Mutating a minibinder against a bacterial DUF4298 domain-containing protein

Target sequence: MEQIERIRHMEELLDETEKVVQDLSVAIERYEKIKDKINELVSYYESPLWMEDYRDDEKGKLPKNLKRGVLSEDAVYNLLSELKNIEDKIGII

Starting binder: MSRRERYNEAVNEHAAEREHLKRIRRELFEALDALDAEREVLRAEGSEEAEEGLEALDELEAVLTERYAREARESRQRLYELDREIRRASQ

Folding the sequences together gives this model.
Amino acid sequence: MEQIERIRHMEELLDETEKVVQDLSVAIERYEKIKDKINELVSYYESPLWMEDYRDDEKGKLPKNLKRGVLSEDAVYNLLSELKNIEDKIGII
Amino acid sequence: MSRRERYNEAVNEHAAEREHLKRIRRELFEALDALDAEREVLRAEGSEEAEEGLEALDELEAVLTERYAREARESRQRLYELDREIRRASQ
């Protein structure tokens, strides 16, 4: 009885561990596949073009129905900061 | 320096850097608004001399915007480094 309970518990831990390892593997593959697009976004955010677009948005020159979260100063900054934190935790940077 | 002292210093530096970034952006926008106002005057004039003035303003705007982009990039890099320091000191 005690042995069986121990084995059941350890099998559950194995299953949970396997799921987490698989999820991490998939997430890393997705990150690697999108890395160039992330770099393109960063390049835009750091460019004069982003500031030109940001200023036009503030002046009301852009269509009201245009989805433009990329022009939010804090949202892009916060996303990149979170990305750098994740990269640091897993040793990418 | 203690962990608490490093944390407090990094937080204070982060806040100061964010205020610096806001300040240089505001200064750029004020300068660009002044250039836009001058463009309106030159366009109303319509002379060949006014056209040369418009070209000079375009060149000045490009210089100002490139300078701001570089300074903002450097400021954000310092902010990212301070974010990291704050996280490490909070652990």
């Amino acid at each position: 009885m005690e042995q069986i309970e121990r084995i059941r518990h350890m099998e559950e831990l194995l299953d949970e561990t396997e799921k987490v390892v698989q999820d991490l593997s998939v997430a890393i593959e997705r990150y690697e596949k999108i890395k160039d697009k992330i770099n393109e976004l960063v390049s835009y955010y750091e460019s004069p073009l982003w500031m030109e677009d940001y200023r036009d948005d503030e002046k009301g020159k852009l269509p009201k129905n245009l989805k433009r979260g990329v022009l939010s100063e804090d949202a892009v900054y916060n996303l990149l900061s979170e990305l750098k934190n994740i990269e640091d935790k897993i040793g990418i940077i | 320096m203690s962990r608490r002292e490093r944390y407090n210093e990094a937080v204070n530096e982060h806040a100061a850097e964010r205020e610096h970034l806001k300040r240089i952006r505001r200064e750029l926008f004020e300068a660009l608004d002044a250039l836009d106002a001058e463009r309106e005057v030159l366009r109303a004039e319509g002379s060949e001399e006014a056209e040369e003035g418009l070209e000079a303003l375009d060149e000045l705007e490009a210089v100002l915007t490139e300078r701001y982009a570089r300074e903002a990039r450097e400021s954000r890099q310092r902010l990212y480094e301070l974010d990291r320091e704050i996280r490490r000191a909070s652990q």

All structures and binding effects here are computed, and none has been measured.

Do Tyr68 to Lys, Ala69 to Gln and Asp83 to Ile, in the binder's second helix, damage the interface?

Result: Yes, predicted binding suffers, so the starting design remains the running best. Lys68 gives up tyrosine's packing against target Met51, though Gln69 now reaches that residue. Ile83 touches target Ser81 but cannot make aspartate's hydrogen bonds to it and target Tyr77. Either loss could contribute.

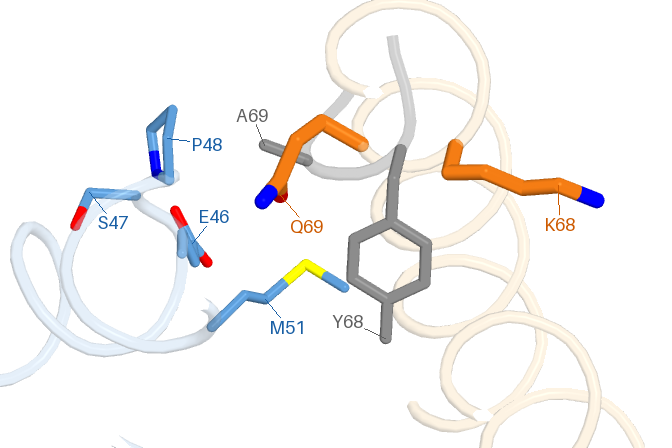
Ala69 to Gln and Tyr68 to Lys near target Pro48 and Met51, with old side chains gray, new ones orange and target residues blue. The close-ups each come from a single predicted structure, whose polar contacts are dashed; the discussion ignores those that don't recur across predictions.

Say we engineer Leu28 to Tyr into the first helix. Gain, loss, or no real change?

Result: A large predicted loss, and the mutation is dropped. Leu28 only grazes target Met51. With tyrosine, the complex cannot be modelled reliably, so contacts offer no explanation.

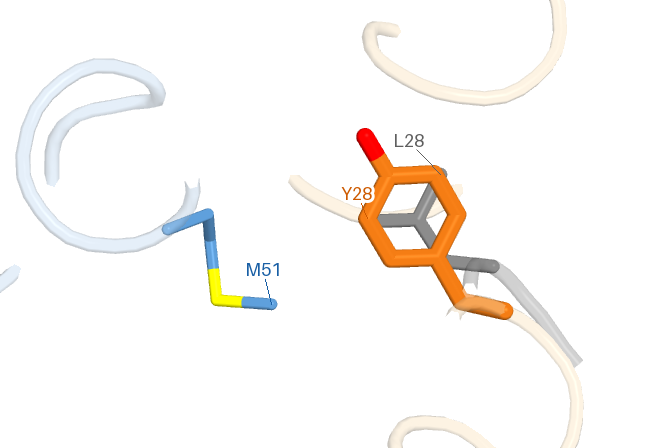
Leu28 to Tyr beside target Met51.

Do Leu32 to Tyr and Glu66 to Asp cost us anything?

Result: Yes, predicted binding falls sharply, and neither is kept. Leu32 lies against target Arg55, with a backbone hydrogen bond, while Glu66 touches target Pro48. The mutant has no dependable binding position, leaving the cause unclear.

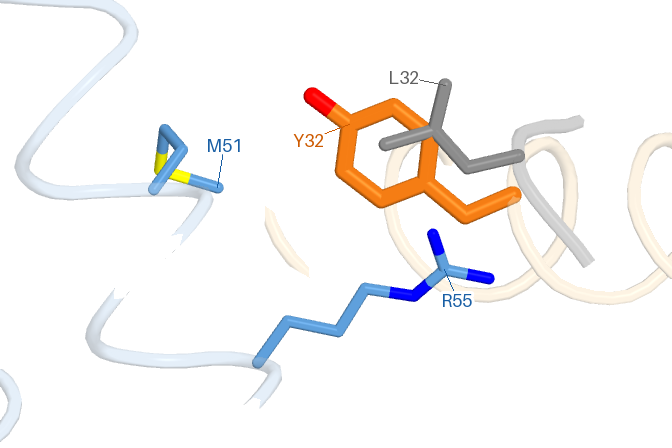
Leu32 to Tyr near target Met51 and Arg55.

Does Leu79 to Val, in the second helix, harm the interface?

Result: Yes, binding is expected to suffer badly, so leucine stays. It rests against target Tyr77, whereas the valine design finds no convincing fit. Valine may be too short to reach the ring, and it is less suited to helices.

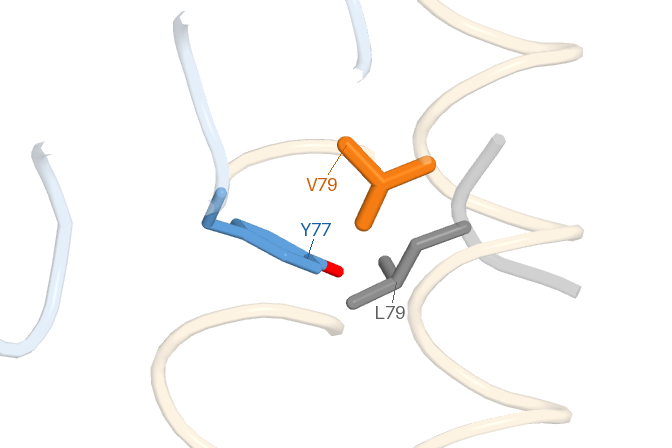
Leu79 to Val beside target Tyr77.

Suppose we introduce Asp33 to Glu and Ala69 to Gly. Gain, loss, or no real change?

Result: A predicted loss, so both are discarded. Glu33 preserves the salt bridges to target Arg55 and Lys59. Gly69 loses alanine's contact with target Pro48 and may loosen the helix, making it the likelier, though unproven, cause.

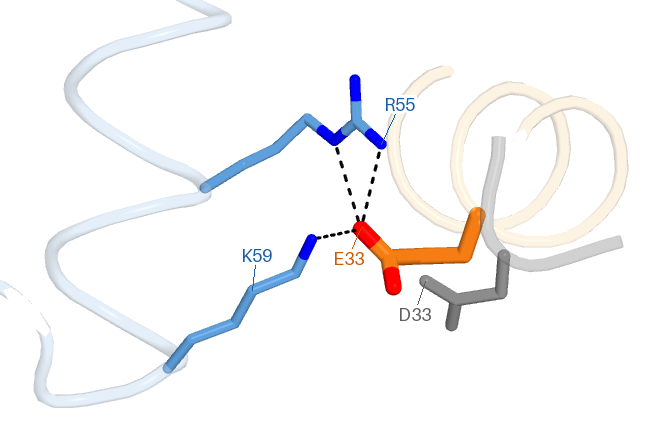
Asp33 to Glu with target Arg55 and Lys59.

Is there a price for Arg25 to Ala and Glu66 to Leu?

Result: Yes, predicted binding weakens, and the starting design stands. Leu66 still touches target Pro48. Ala25, however, abandons arginine's packing against target Met51 and Tyr54 and its salt bridge to target Glu73, probably leaving that patch uncovered.

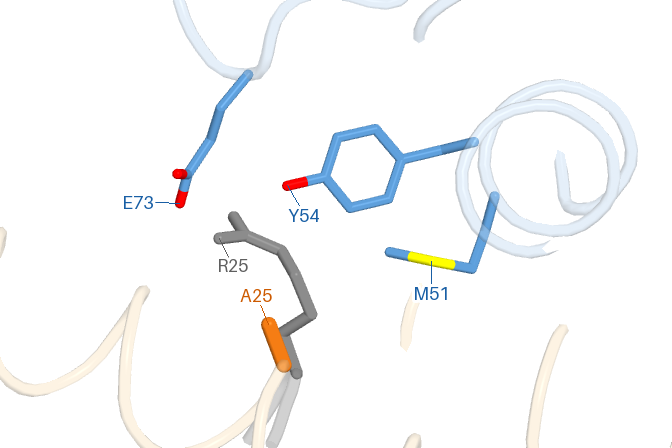
Arg25 to Ala near target Met51, Tyr54 and Glu73.

Would Leu79 to Met damage the interface?

Result: No, predicted binding benefits, and this becomes the running best. Like leucine, methionine lies against target Tyr77, and its longer, flexible chain may fit the ring better, consistent with the valine result. Binder Arg87 also trades a hydrogen bond to target Ser81 for a salt bridge to target Asp88.

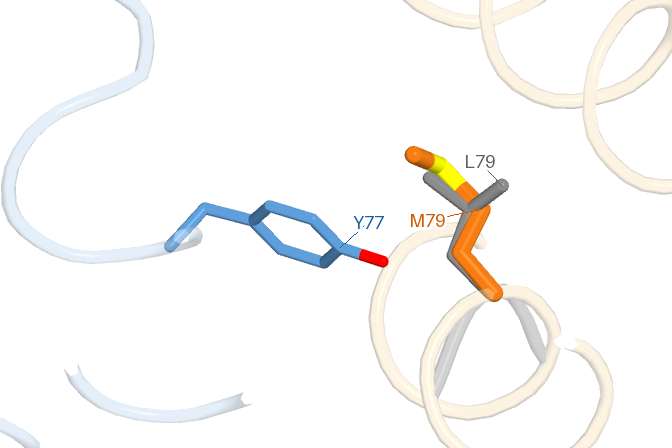
Leu79 to Met beside target Tyr77.

Say we add Arg25 to Phe and Arg87 to Phe. Gain, loss, or no real change?

Result: A predicted gain, and both join the running best. Phe25 gives up the salt bridge to target Glu73 but adds target Trp50 to its contacts with Met51 and Tyr54, a hydrophobic patch that should suit a ring. Phe87 exchanges polar bonds to target Asn85 and Asp88 for packing against Asn85 and Lys89, while binder Arg88 pairs with Asp88. Neither mutation can be credited alone.

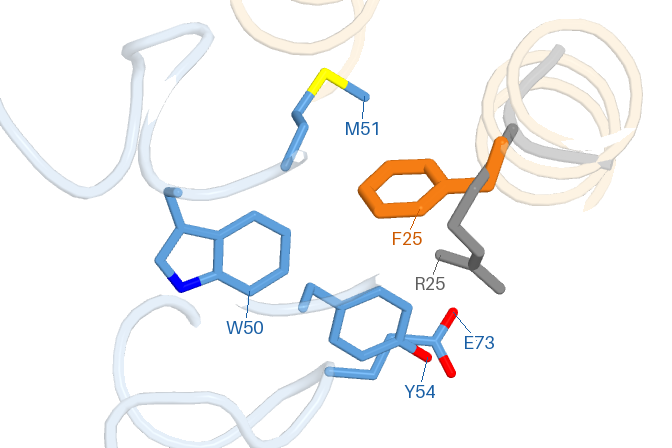
Arg25 to Phe among target Trp50, Met51, Tyr54 and Glu73.

Do Leu28 to Tyr, Arg73 to Lys and Arg84 to Leu cost us anything?

Result: No, predicted binding improves, and all three enter the running best. Tyr28 reaches target Arg55 as well as Met51, Lys73 adds a salt bridge to target Glu46, and Leu84 keeps arginine's packing against target Asp88. Tyr28 fared badly alone in round two, so either its new surroundings, including nearby Phe25, accommodate it or its companions offset it.

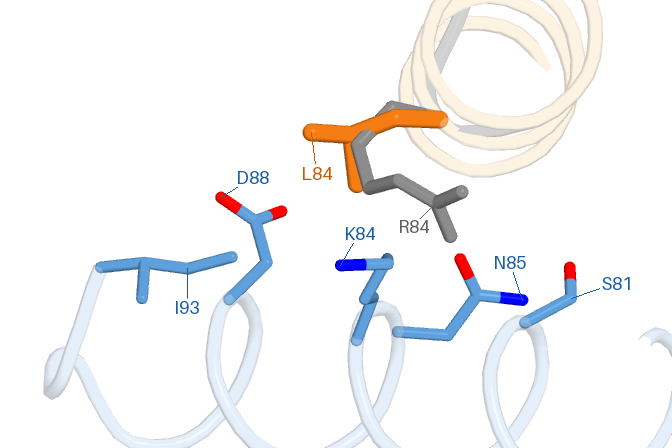
Arg84 to Leu near target Lys84, Asn85 and Asp88.

Does Ala69 to Met hurt the interface?

Result: Yes, predicted binding suffers, so alanine stays. Met69 retains target Pro48 and reaches target Met51, but binder Phe25 loses Met51 and binder Tyr28 loses target Arg55. The extra bulk may unsettle the first helix's packing.

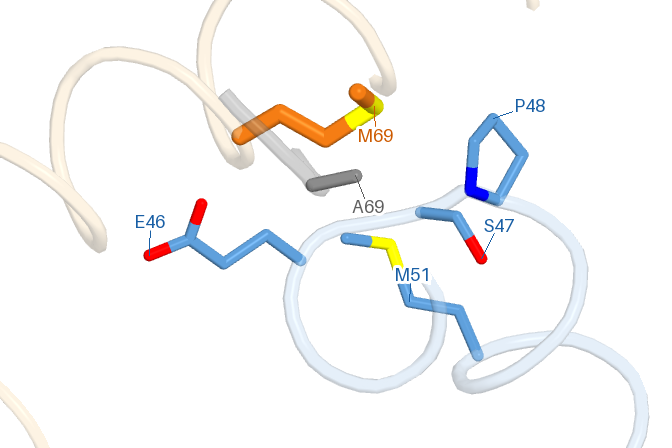
Ala69 to Met near target Pro48 and Met51.

Suppose we make Arg39 to Val in the first helix. Gain, loss, or no real change?

Result: No real change is predicted, and arginine stays. Neither side chain makes lasting contact with the target, which probably explains the indifference.

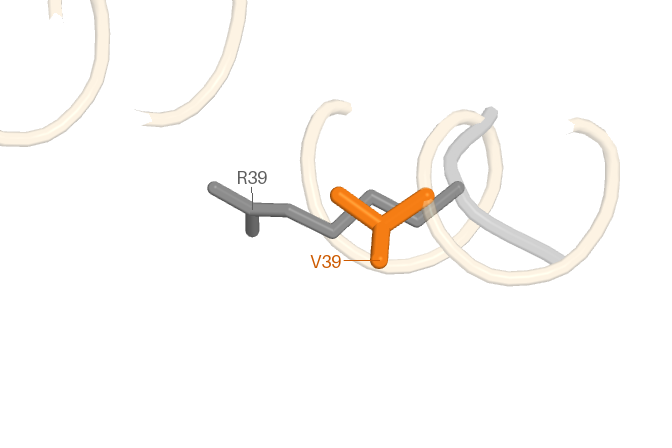
Arg39 to Val, with no target residue close enough to draw.

Does Tyr80 to Ile, in the second helix, cost any binding?

Result: No, predicted binding holds, but without a gain the running best keeps tyrosine. Isoleucine lets go of target Leu80 and Ser81 while retaining target Tyr77 and Lys84. A smaller hydrophobic side chain apparently suffices.

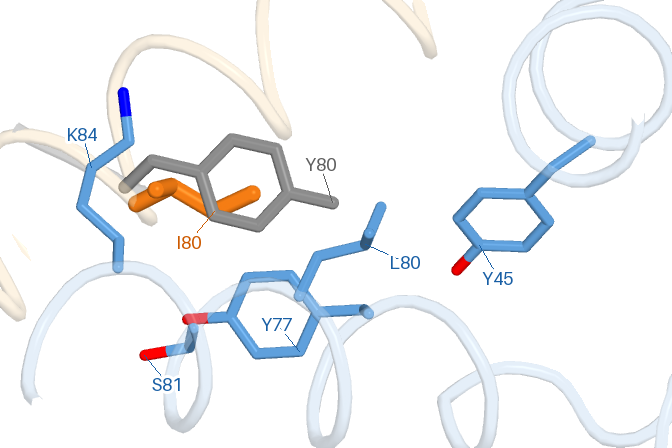
Tyr80 to Ile near target Tyr77, Leu80, Ser81 and Lys84.

Would Phe25 to Gly, Ala69 to Leu and Arg88 to Gln damage the interface?

Result: Yes, predicted binding suffers heavily, and none is kept. Gly25 vacates the patch around target Trp50, Met51 and Tyr54. Leu69 adds bulk against target Ser47 and Pro48, and Gln88 swaps the salt bridge to target Asp88 for a hydrogen bond. Each could plausibly contribute.

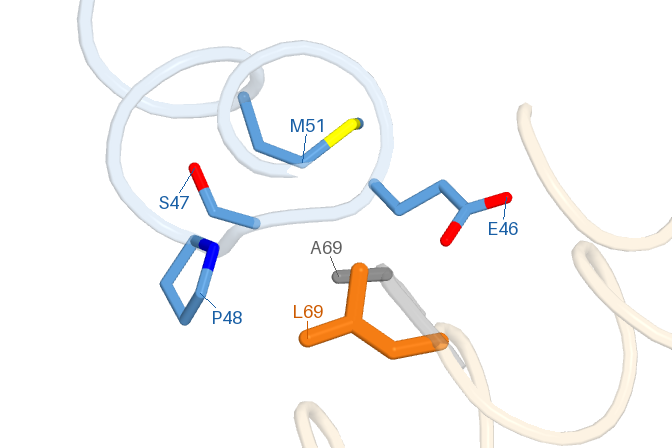
Ala69 to Leu near target Ser47 and Pro48.

Say we engineer in Phe25 to Met, Glu66 to Ala and Gln77 to Asn. Gain, loss, or no real change?

Result: A large predicted loss, leaving the running best unchanged. Met25 keeps target Met51 and Glu73 but loses Trp50 and Tyr54, suggesting that a flexible chain covers this patch less well than a ring. Ala66 also loses target Pro48, while binder position 77 makes no lasting target contact either way.

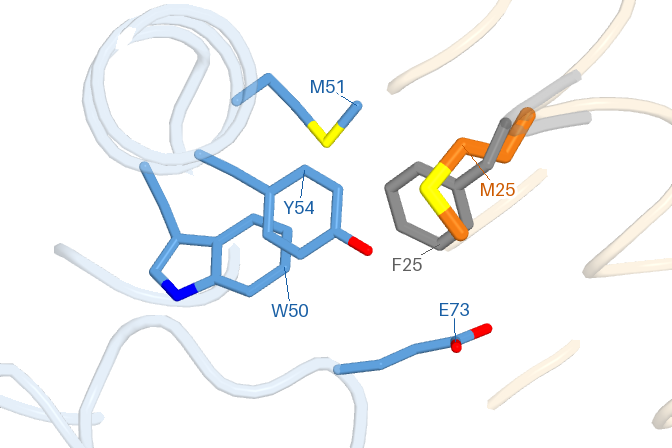
Phe25 to Met among target Trp50, Met51, Tyr54 and Glu73.

Do we give up anything with Arg76 to Phe and Tyr80 to Asn?

Result: Yes, a great deal of predicted binding, so both are dropped. Phe76 still touches target Tyr45 and Tyr77 but cannot make arginine's hydrogen bond to Tyr45. Asn80 retains only target Tyr77, losing even the contact with target Lys84 that isoleucine preserved. Either could be responsible.

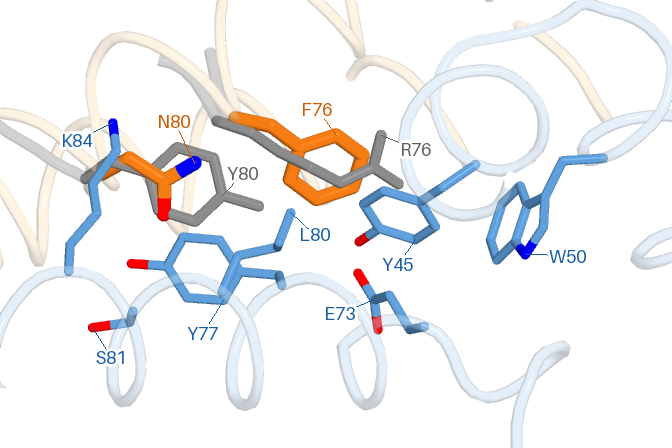
Arg76 to Phe and Tyr80 to Asn near target Tyr45, Tyr77 and Lys84.

Does Met1 to Pro harm the interface?

Result: No, predicted binding holds, and methionine stays. This position lies in a loop at the binder's tip, where neither residue engages the target.

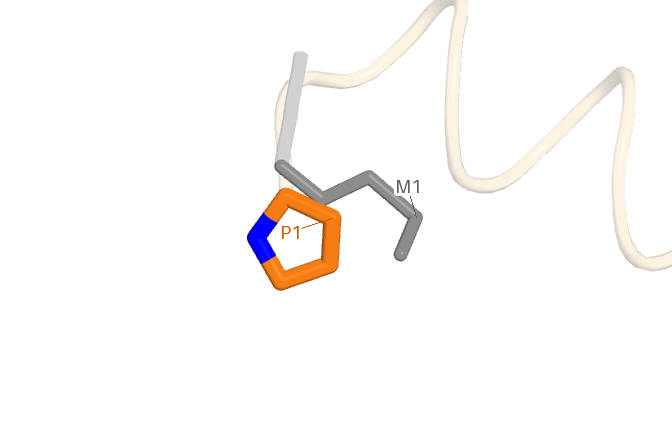
Met1 to Pro, with no target residue close enough to draw.

The overall best comes from round nine and carries Arg25 to Phe, Leu28 to Tyr, Arg73 to Lys, Leu79 to Met, Arg84 to Leu and Arg87 to Phe. Its interface is modelled with confidence, and it is predicted to bind far better than the starting design.

Final binder: MSRRERYNEAVNEHAAEREHLKRIFREYFEALDALDAEREVLRAEGSEEAEEGLEALDELEAVLTERYAREAKESRQRMYELDLEIFRASQ

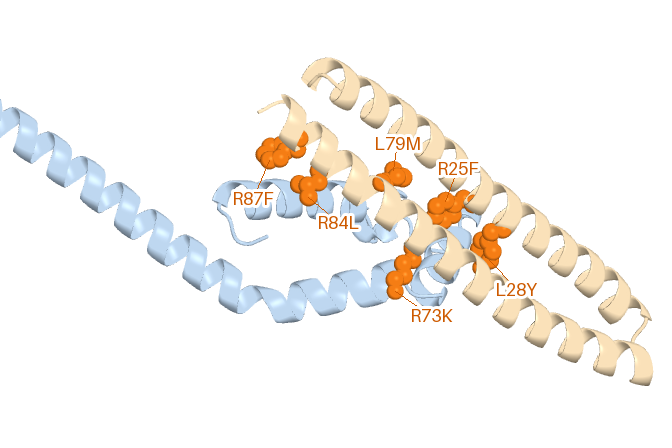
The final complex, with the target pale blue, the binder pale orange and side chains that differ from the start as orange spheres.

What does this target want from a binder? The predictions favor hydrophobic cover over the target's aromatic residues, bordered by complementary charges. The clearest single lessons are methionine at binder position 79, against target Tyr77, and alanine at 69, beside target Pro48. Position 80 accepts tyrosine or isoleucine against target Tyr77 and Lys84.

Combined mutations suggest phenylalanine at binder position 25 over target Trp50, Met51 and Tyr54, and at 87 against target Asn85 and Lys89. Tyr28 appears to depend on its context. The favored design also pairs binder Asp33 and Asp36 with target Arg55, binder Lys73 with target Glu46, and binder Arg88 with target Asp88. It retains hydrogen bonds from binder Arg76 to target Tyr45 and from binder Asp83 to target Tyr77 and Ser81.

The predictions argue against valine at binder position 79 and extra bulk at 69. Less directly, they discourage glycine at 69, small or flexible replacements for Phe25, and asparagine at 80. The mutations tried away from the interface, at positions 1 and 39, offer no expected benefit.